User: The target is an acyl-CoA thioesterase from Pseudomonadota.

Target sequence: MTGRVFTLDVPIRFQHVDAAGIVFYPRYVEMINLVIEEWFREALGCGYHELHFIRRLGIPTAHIDISFRAPTRLEETIRFHLSVLELRTRAFVLKHRVTCGDDVRLGAMHRLVCASLDDLAPVPIPAKIRESMIAYLEPGVAPVGG

Starting minibinder: GKREYSLIIRPGDPSMRLRFPAESPDEAKRFMRDVVDAFKLLLNGPAAFDLYDEDGNLIASAILRRRR

Structure prediction before any mutation:
Amino acid sequence: MTGRVFTLDVPIRFQHVDAAGIVFYPRYVEMINLVIEEWFREALGCGYHELHFIRRLGIPTAHIDISFRAPTRLEETIRFHLSVLELRTRAFVLKHRVTCGDDVRLGAMHRLVCASLDDLAPVPIPAKIRESMIAYLEPGVAPVGG
Amino acid sequence: GKREYSLIIRPGDPSMRLRFPAESPDEAKRFMRDVVDAFKLLLNGPAAFDLYDEDGNLIASAILRRRR
Repeated sequence: MTGRVFTLDVPIRFQHVDAAGIVFYPRYVEMINLVIEEWFREALGCGYHELHFIRRLGIPTAHIDISFRAPTRLEETIRFHLSVLELRTRAFVLKHRVTCGDDVRLGAMHRLVCASLDDLAPVPIPAKIRESMIAYLEPGVAPVGG
Repeated sequence: GKREYSLIIRPGDPSMRLRFPAESPDEAKRFMRDVVDAFKLLLNGPAAFDLYDEDGNLIASAILRRRR
């Protein structure tokens, strides 16, 4: 089954904003990383302790393209939405969307590679993890064996 | 009106593209400066920054080098 979207609500507080009360760009990147970590733990059955320290695997970013659509302000609560645009043997592409109510604040396309922490080489995504990712593929997208 | 700018960041691998609206080239350059300053605070590696307007013209560049 495909088409699931993973969500996480993040309340925006003083640590996230600049002097004007607007979310500072690196805080979005940190929040995106948190959302992915929560997705791994809650949806994929493999939290980051297991992934990094037991299995010795990482998912470093190869590329991220972020589109800032509208500013987010102190005291707002924003919702992160995560789905899978592409699922390959050793890599995957995530779509991130951030909303506040009906308003889109940010979108991103985020390419990650599964890599061994022993030599930093790309390795296949573990089968159980990859299988769990399939639920989050956007409709009409099939896994690619490459 | 606002125009879309692209800031390309190349810290080797990974690469990063930030797209954002700004009212003027000067406003876009300020956004770029804020990003460069964030990289100084949060990352230790070298990085190159190229800012493009929506027509694809390069309007500013910066390079962060490894601290000695």

Advisor: All structures and outcomes here are model predictions, and none has been tested experimentally.

User: Is predicted binding gained or reduced with E to F at position 4 and S to D at position 15 of the binder?

Advisor: Reduced, by a large margin, so the start remains the running best. The binder's E4 only grazes target S67, while its S15 hydrogen-bonds to target H63 and pairs backbones with A62 and I64. The mutant cannot be placed reliably on the target. Aspartate may disturb that strand pairing, but neither mutation is isolated.

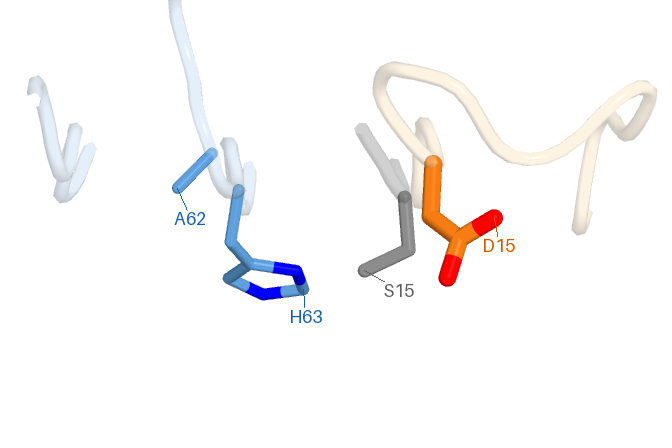
S to D at position 15 beside target A62 and H63, with the old side chain gray, the new one orange and target residues blue. Each close-up shows one of several predicted models, with close polar atoms joined by dashes; the text follows the consensus of the predictions, so the two can differ.

User: What happens to predicted affinity with R to Q at position 19, P to K at 21 and D to S at 34?

Advisor: It falls, and the start is retained. On the binder's second strand, Q19 keeps the backbone bonds to target I66 and F68 but loses arginine's salt bridge to target D65, a plausible cause. K21 gives up a faint touch on target F68, and position 34 stays marginal.

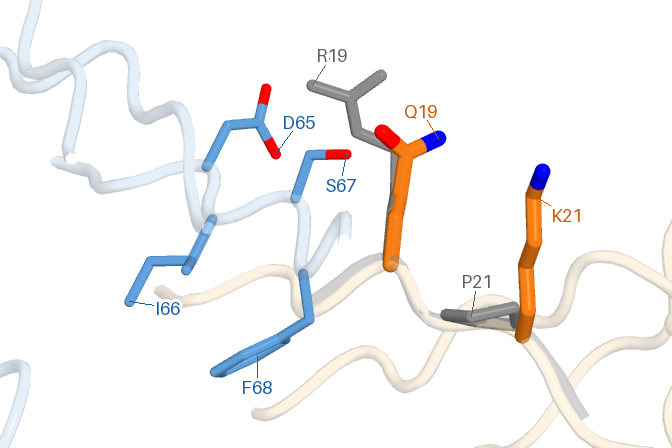
R to Q at position 19 and P to K at 21, with target D65, I66, S67 and F68.

User: With I to L at position 9, D to M at 34 and A to M at 38, is the binder a weaker or stronger partner?

Advisor: Weaker, the model suggests, so these are dropped. The new methionines on the binder's first helix cover target F24, Y25 and P26, and binder P21 settles against target F68. However, L9 loses a slight contact with target Y25, and binder F31 and L42 leave target F68 and P26. This exchange of contacts does not clearly explain the decline.

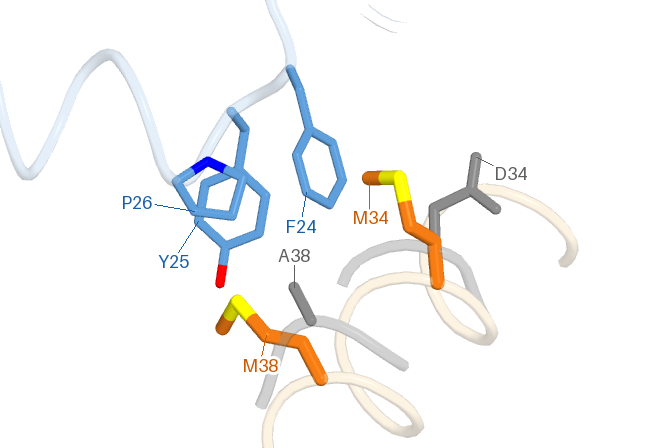
A to M at position 38 and D to M at 34, with target F24, Y25 and P26.

User: Say what P to S at position 14, A to Y at 38 and N to R at 57 do to the interaction.

Advisor: They are predicted to tighten it, and this design becomes the running best. Binder Y38 meets target F24 and P26 as alanine did, but its ring may bury more surface. S14 keeps proline's contact with target A62 but not T61, and R57 lies in a loop off the interface. Binder F31 and L42 lose their contacts, and S15 loses a backbone bond to target H63. No single mutation can be credited.

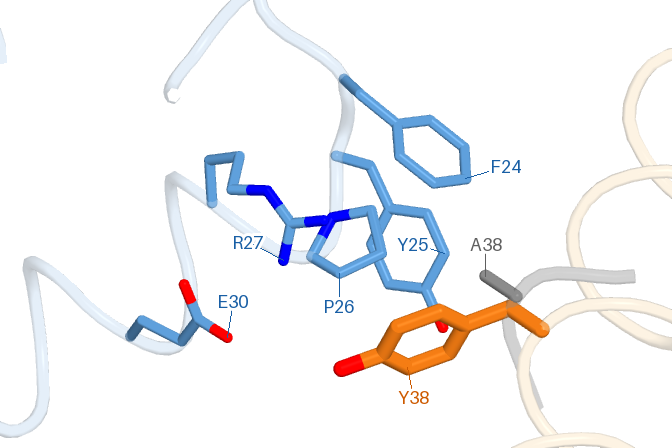
A to Y at position 38, with target F24, Y25, P26, R27 and E30.

User: Is the binder worse than the running best after F to L at position 20 and D to E at 34?

Advisor: No, it is predicted to bind about the same, and neither is kept. Binder L20 only brushes target F68, where phenylalanine rested firmly, and E34 is as peripheral to target F24 as aspartate was. Binder R19 gains contact with target I66, which may compensate.

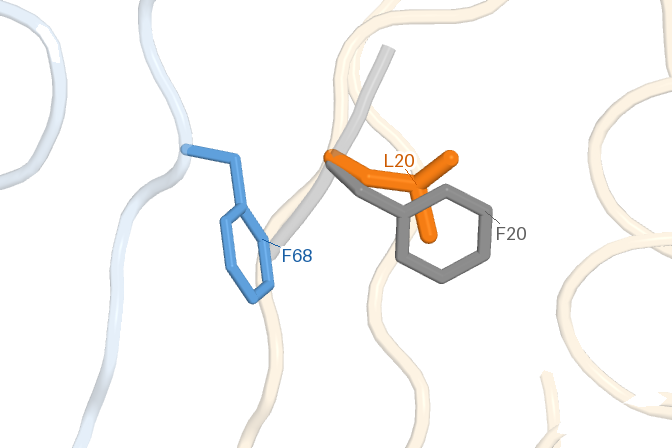
F to L at position 20, with target F68.

User: Is binding gained or reduced with R to Q at position 17 and R to E at 19?

Advisor: Sharply reduced in the prediction, so both are discarded. Binder Q17 preserves the contacts arginine makes in the running best. E19 keeps its backbone pairing but replaces the salt bridge to target D65 with a neighbouring negative charge. Repulsion between the carboxylates is the likely problem.

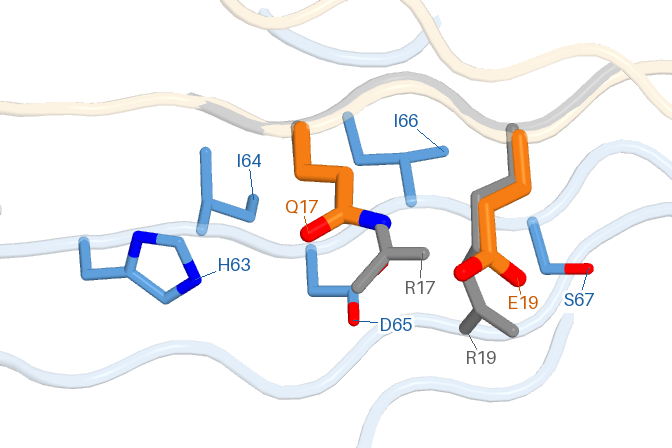
R to E at position 19 and R to Q at 17, with target H63 through S67.

User: What happens to affinity when F to Q at position 31 and A to T at 48 are introduced?

Advisor: Predicted affinity rises, and both join the running best. Binder F31 had no lasting contact, whereas Q31 hydrogen-bonds to target Y25. Position 48, on the third strand, stays off the interface. Binder M16, F20 and D34 gain contacts with target V29, Y25 and F24 respectively, while L18 and V35 leave Y25. Either the new bond or this resettling could be responsible.

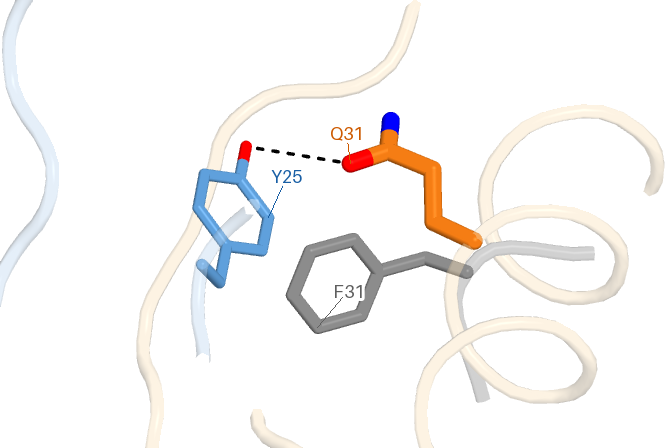
F to Q at position 31, with target Y25.

User: Do L to I at position 18 and R to I at 19 make a weaker or stronger partner?

Advisor: Weaker, by prediction, and the running best stands. Binder L18 reaches target I66 and F68, but isoleucine, which branches closer to the backbone, reaches only F68. I19 keeps the strand pairing but cannot form a salt bridge with target D65. Both losses may matter.

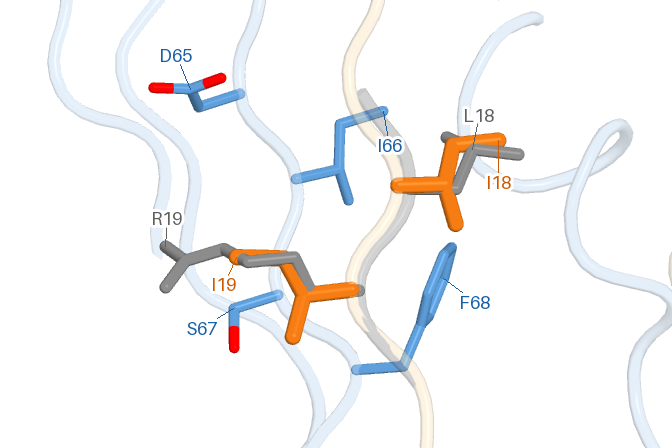
R to I at position 19 and L to I at 18, with target D65, I66, S67 and F68.

User: Say what E to S at position 4, R to Y at 17 and L to I at 18 do to the interaction.

Advisor: They loosen it greatly in the model and are not kept. Binder R17 has a salt bridge to target D65 in the running best, while Y17 lies against H63 and D65 with no charge to offer. I18 again misses target I66, and S4 loses a faint contact with target S67. A new hydrogen bond from binder R19 to S67 evidently cannot make up for this.

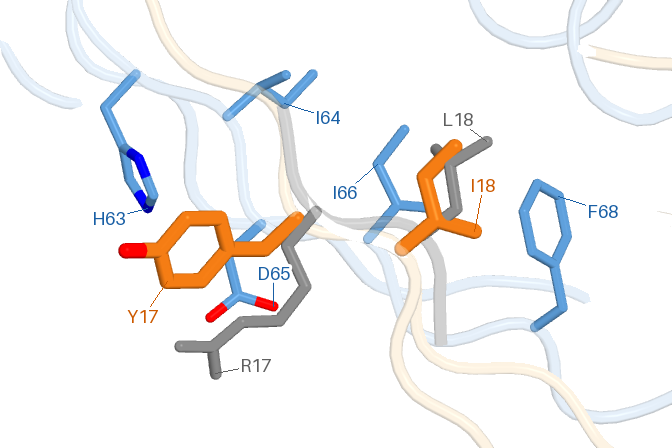
R to Y at position 17 and L to I at 18, with target H63, I64, D65, I66 and F68.

User: Is the binder worse after S to A at position 14, S to Q at 15 and F to P at 20?

Advisor: Yes, it is predicted to bind far worse, so the running best stays. Binder Q15 touches target H63 without serine's hydrogen bond, and P20 keeps target Y25 but loses F68. Proline also lacks a backbone NH and may distort the strand. Position 14 remains marginal, and added contacts from binder Q31 and Y38 bring no rescue.

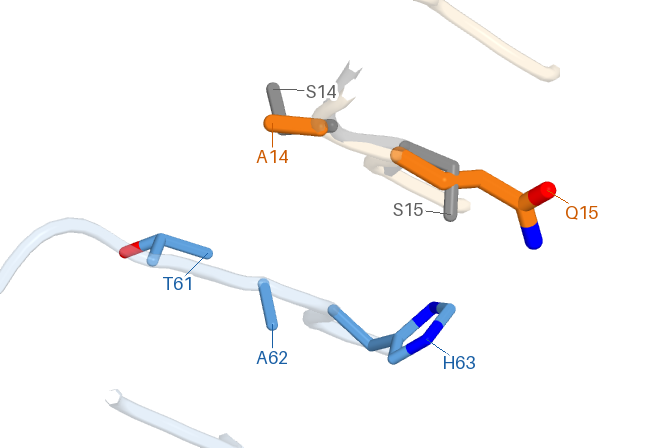
S to Q at position 15 and S to A at 14, with target T61, A62 and H63.

User: Is binding gained or reduced with M to W at position 16 and R to W at 19?

Advisor: Predicted binding is heavily reduced, and both are dropped. Binder W16 meets target V29 and I64 as methionine does, and binder S14 gains a hydrogen bond to the target's T61 backbone. W19 hydrogen-bonds to target D65, but the salt bridge is gone. Lost charge and added bulk are both suspects, though the contacts alone hardly explain so large a drop.

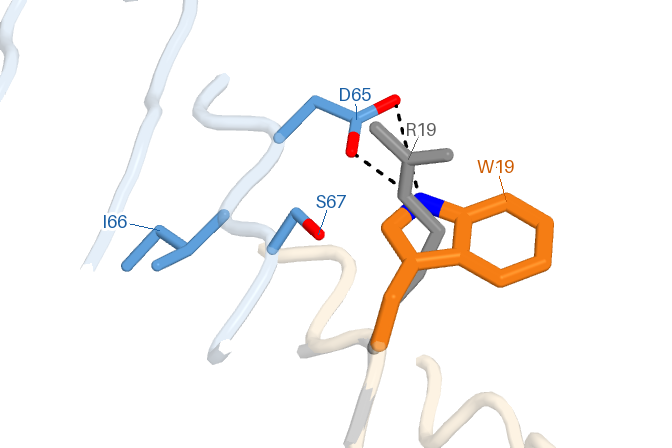
R to W at position 19, with target D65, I66 and S67.

User: What happens to affinity with S to M at position 14, R to Q at 17 and Q to S at 31?

Advisor: It holds steady in the prediction, so the running best is unchanged. Binder Q17 loses the salt bridge to target D65, and S31 loses the hydrogen bond to target Y25. Meanwhile M14 sits more fully against target T61 and A62, and binder P21 meets target F68. Either these gains offset the losses, or those bonds contribute little.

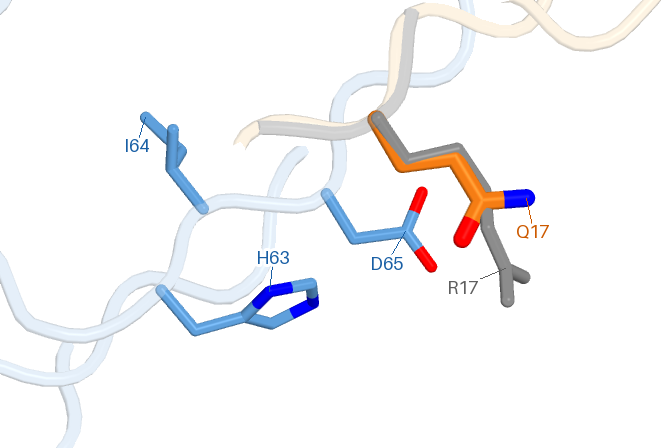
R to Q at position 17, with target H63, I64 and D65.

User: Is the design with F to W at position 20 and V to I at 35 a weaker or stronger partner?

Advisor: Stronger, according to the model, and it becomes the running best. Binder W20 offers a broader ring to the same target residues, Y25 and F68. I35 keeps valine's contact with target P26 and adds F24, and binder Y38 reaches target E30. Binder Q31 loses its bond to Y25, so fuller nonpolar packing is the likelier source of the gain.

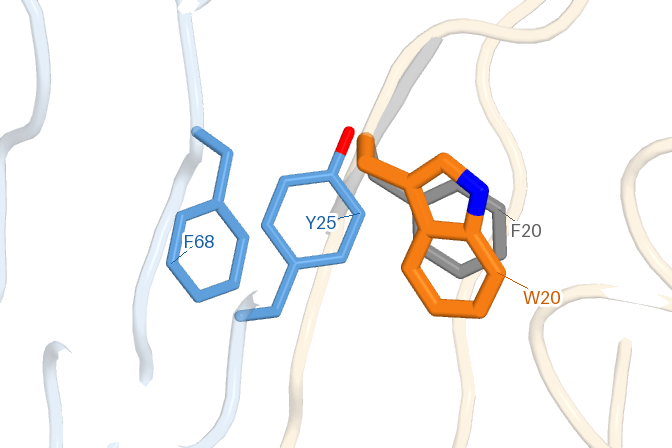
F to W at position 20, with target Y25 and F68.

User: Say what P to A at position 11, M to A at 32 and D to E at 37 do to the interaction.

Advisor: They tighten the modelled interaction, and all are carried forward. None of these positions holds a contact with the target before or after, so the effect is presumably indirect. Binder S14 trades contact with target A62 for a hydrogen bond to the T61 backbone. Binder I35 shifts from target F24 to Y25, F39 gains target P26, and Y38 lies less closely against target E30. These shifts leave the cause unclear.

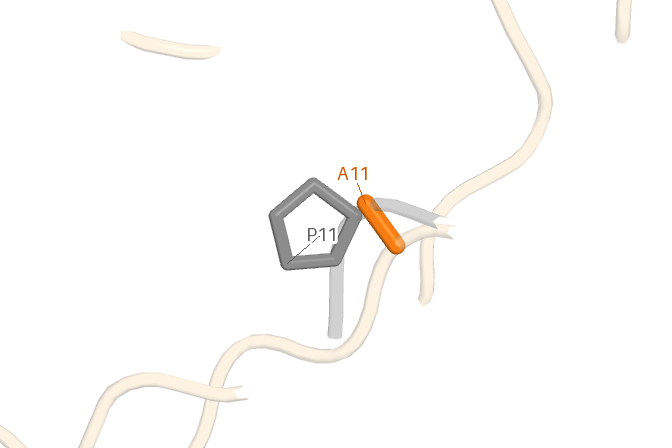
P to A at position 11, with no target residue close enough to draw.

User: Is the binder worse than the running best after E to T at position 4, R to W at 17 and L to V at 18?

Advisor: Yes, much worse by prediction, and none is kept. Binder W17 lies against target H63 and D65 without the salt bridge, V18 is too short to reach target I66, and T4 leaves target S67. This resembles the design with tyrosine at 17 and isoleucine at 18, with the causes just as entangled.

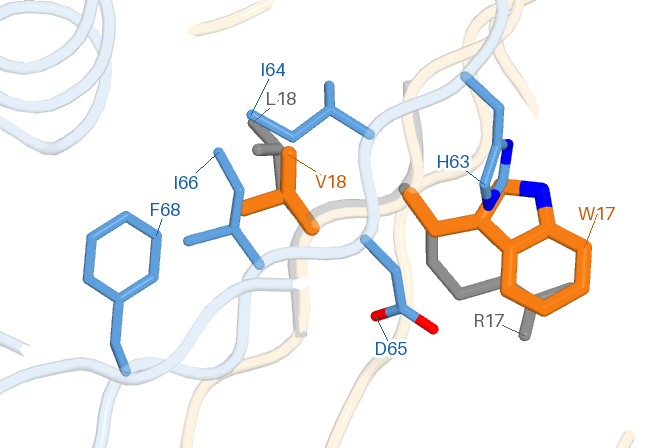
R to W at position 17 and L to V at 18, with target H63, I64, D65, I66 and F68.

User: Is binding gained or reduced with R to M at position 17 and Y to I at 38?

Advisor: Greatly reduced, the model indicates, so both are set aside. Binder M17 keeps the backbone pairing but loses the salt bridge to target D65. I38 still touches target F24 and P26 but lacks the hydroxyl that Y38 uses to bond with target E30 in the running best. Since an earlier design tolerates an uncharged position 17, losing the tyrosine may matter considerably.

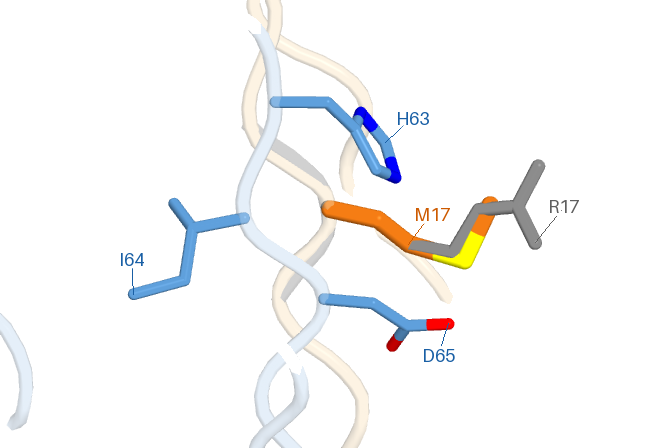
R to M at position 17, with target H63, I64 and D65.

User: What happens to affinity with M to G at position 16 and L to I at 18?

Advisor: Predicted affinity falls steeply, and the running best remains. Binder M16 nestles against target V29 and I64, whereas glycine only skims H63 and I64 and may make the strand floppier. I18 once more misses target I66. Together they probably leave a nonpolar patch poorly covered.

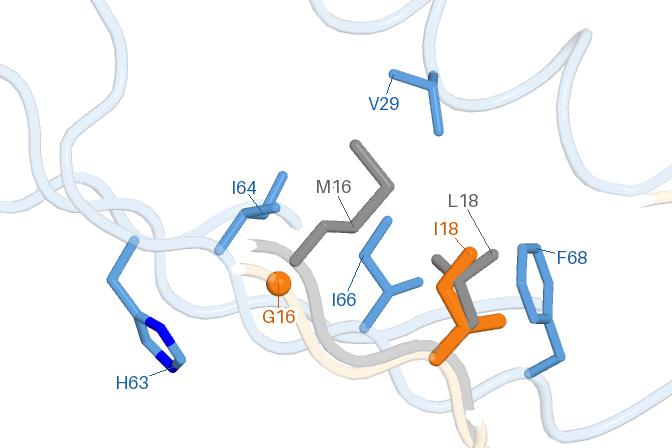
L to I at position 18 and M to G at 16, with target V29, H63, I64, I66 and F68.

User: Do K to M at position 2 and I to V at 35 make a weaker or stronger partner?

Advisor: Neither, as predicted, so they are not adopted. Position 2 is in a loop off the interface, and binder V35 touches target Y25 and P26 just as isoleucine does. This hints that the earlier gain from changing positions 20 and 35 owes more to W20, although the surrounding sequence now differs.

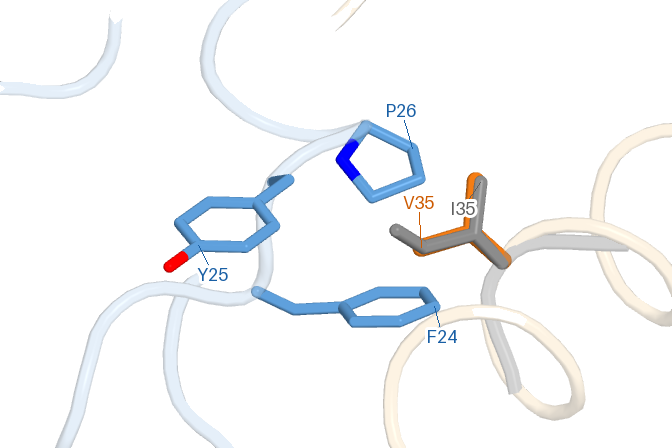
I to V at position 35, with target F24, Y25 and P26.

User: Which design is best overall, and what does this target want from a binder?

Advisor: The best is the design that adds A11, A32 and E37 to the previously retained S14, W20, Q31, I35, Y38, T48 and R57. It is predicted to bind far better than the start, with a confidently modelled interface.

Final sequence: GKREYSLIIRAGDSSMRLRWPAESPDEAKRQARDIVEYFKLLLNGPATFDLYDEDGRLIASAILRRRR

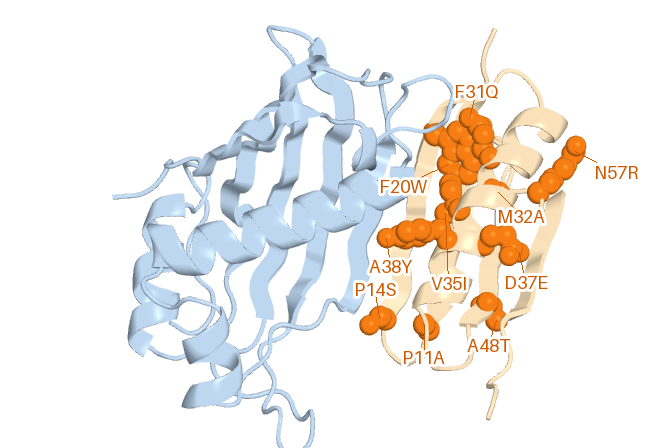
The whole final complex, with the target pale blue, the binder pale orange and side chains that differ from the start as orange spheres.

The predictions favor a binder strand whose positions 15, 17 and 19 pair backbones with the target strand from A62 to F68. Along it, they favor serine at 15 to bond with target H63, and arginines at 17 and 19 beside target D65. Every design replacing R19 fares worse, while glutamine at 17 is tolerated in one combination.

Between these, the target appears to want nonpolar side chains: methionine at 16 for its V29 and I64, leucine at 18 for its I66 and F68, and tryptophan at 20 for its Y25 and F68. On the binder's helix, the predictions favor isoleucine or valine at 35 against target Y25 and P26, and tyrosine at 38 to cover target F24 and P26 and bond with E30.

They argue against negative charge near target D65, isoleucine or valine at binder position 18, glycine at 16, proline at 20, and bulky aromatics at 16, 17 or 19. Because every design combines mutations, each of these preferences remains an inference.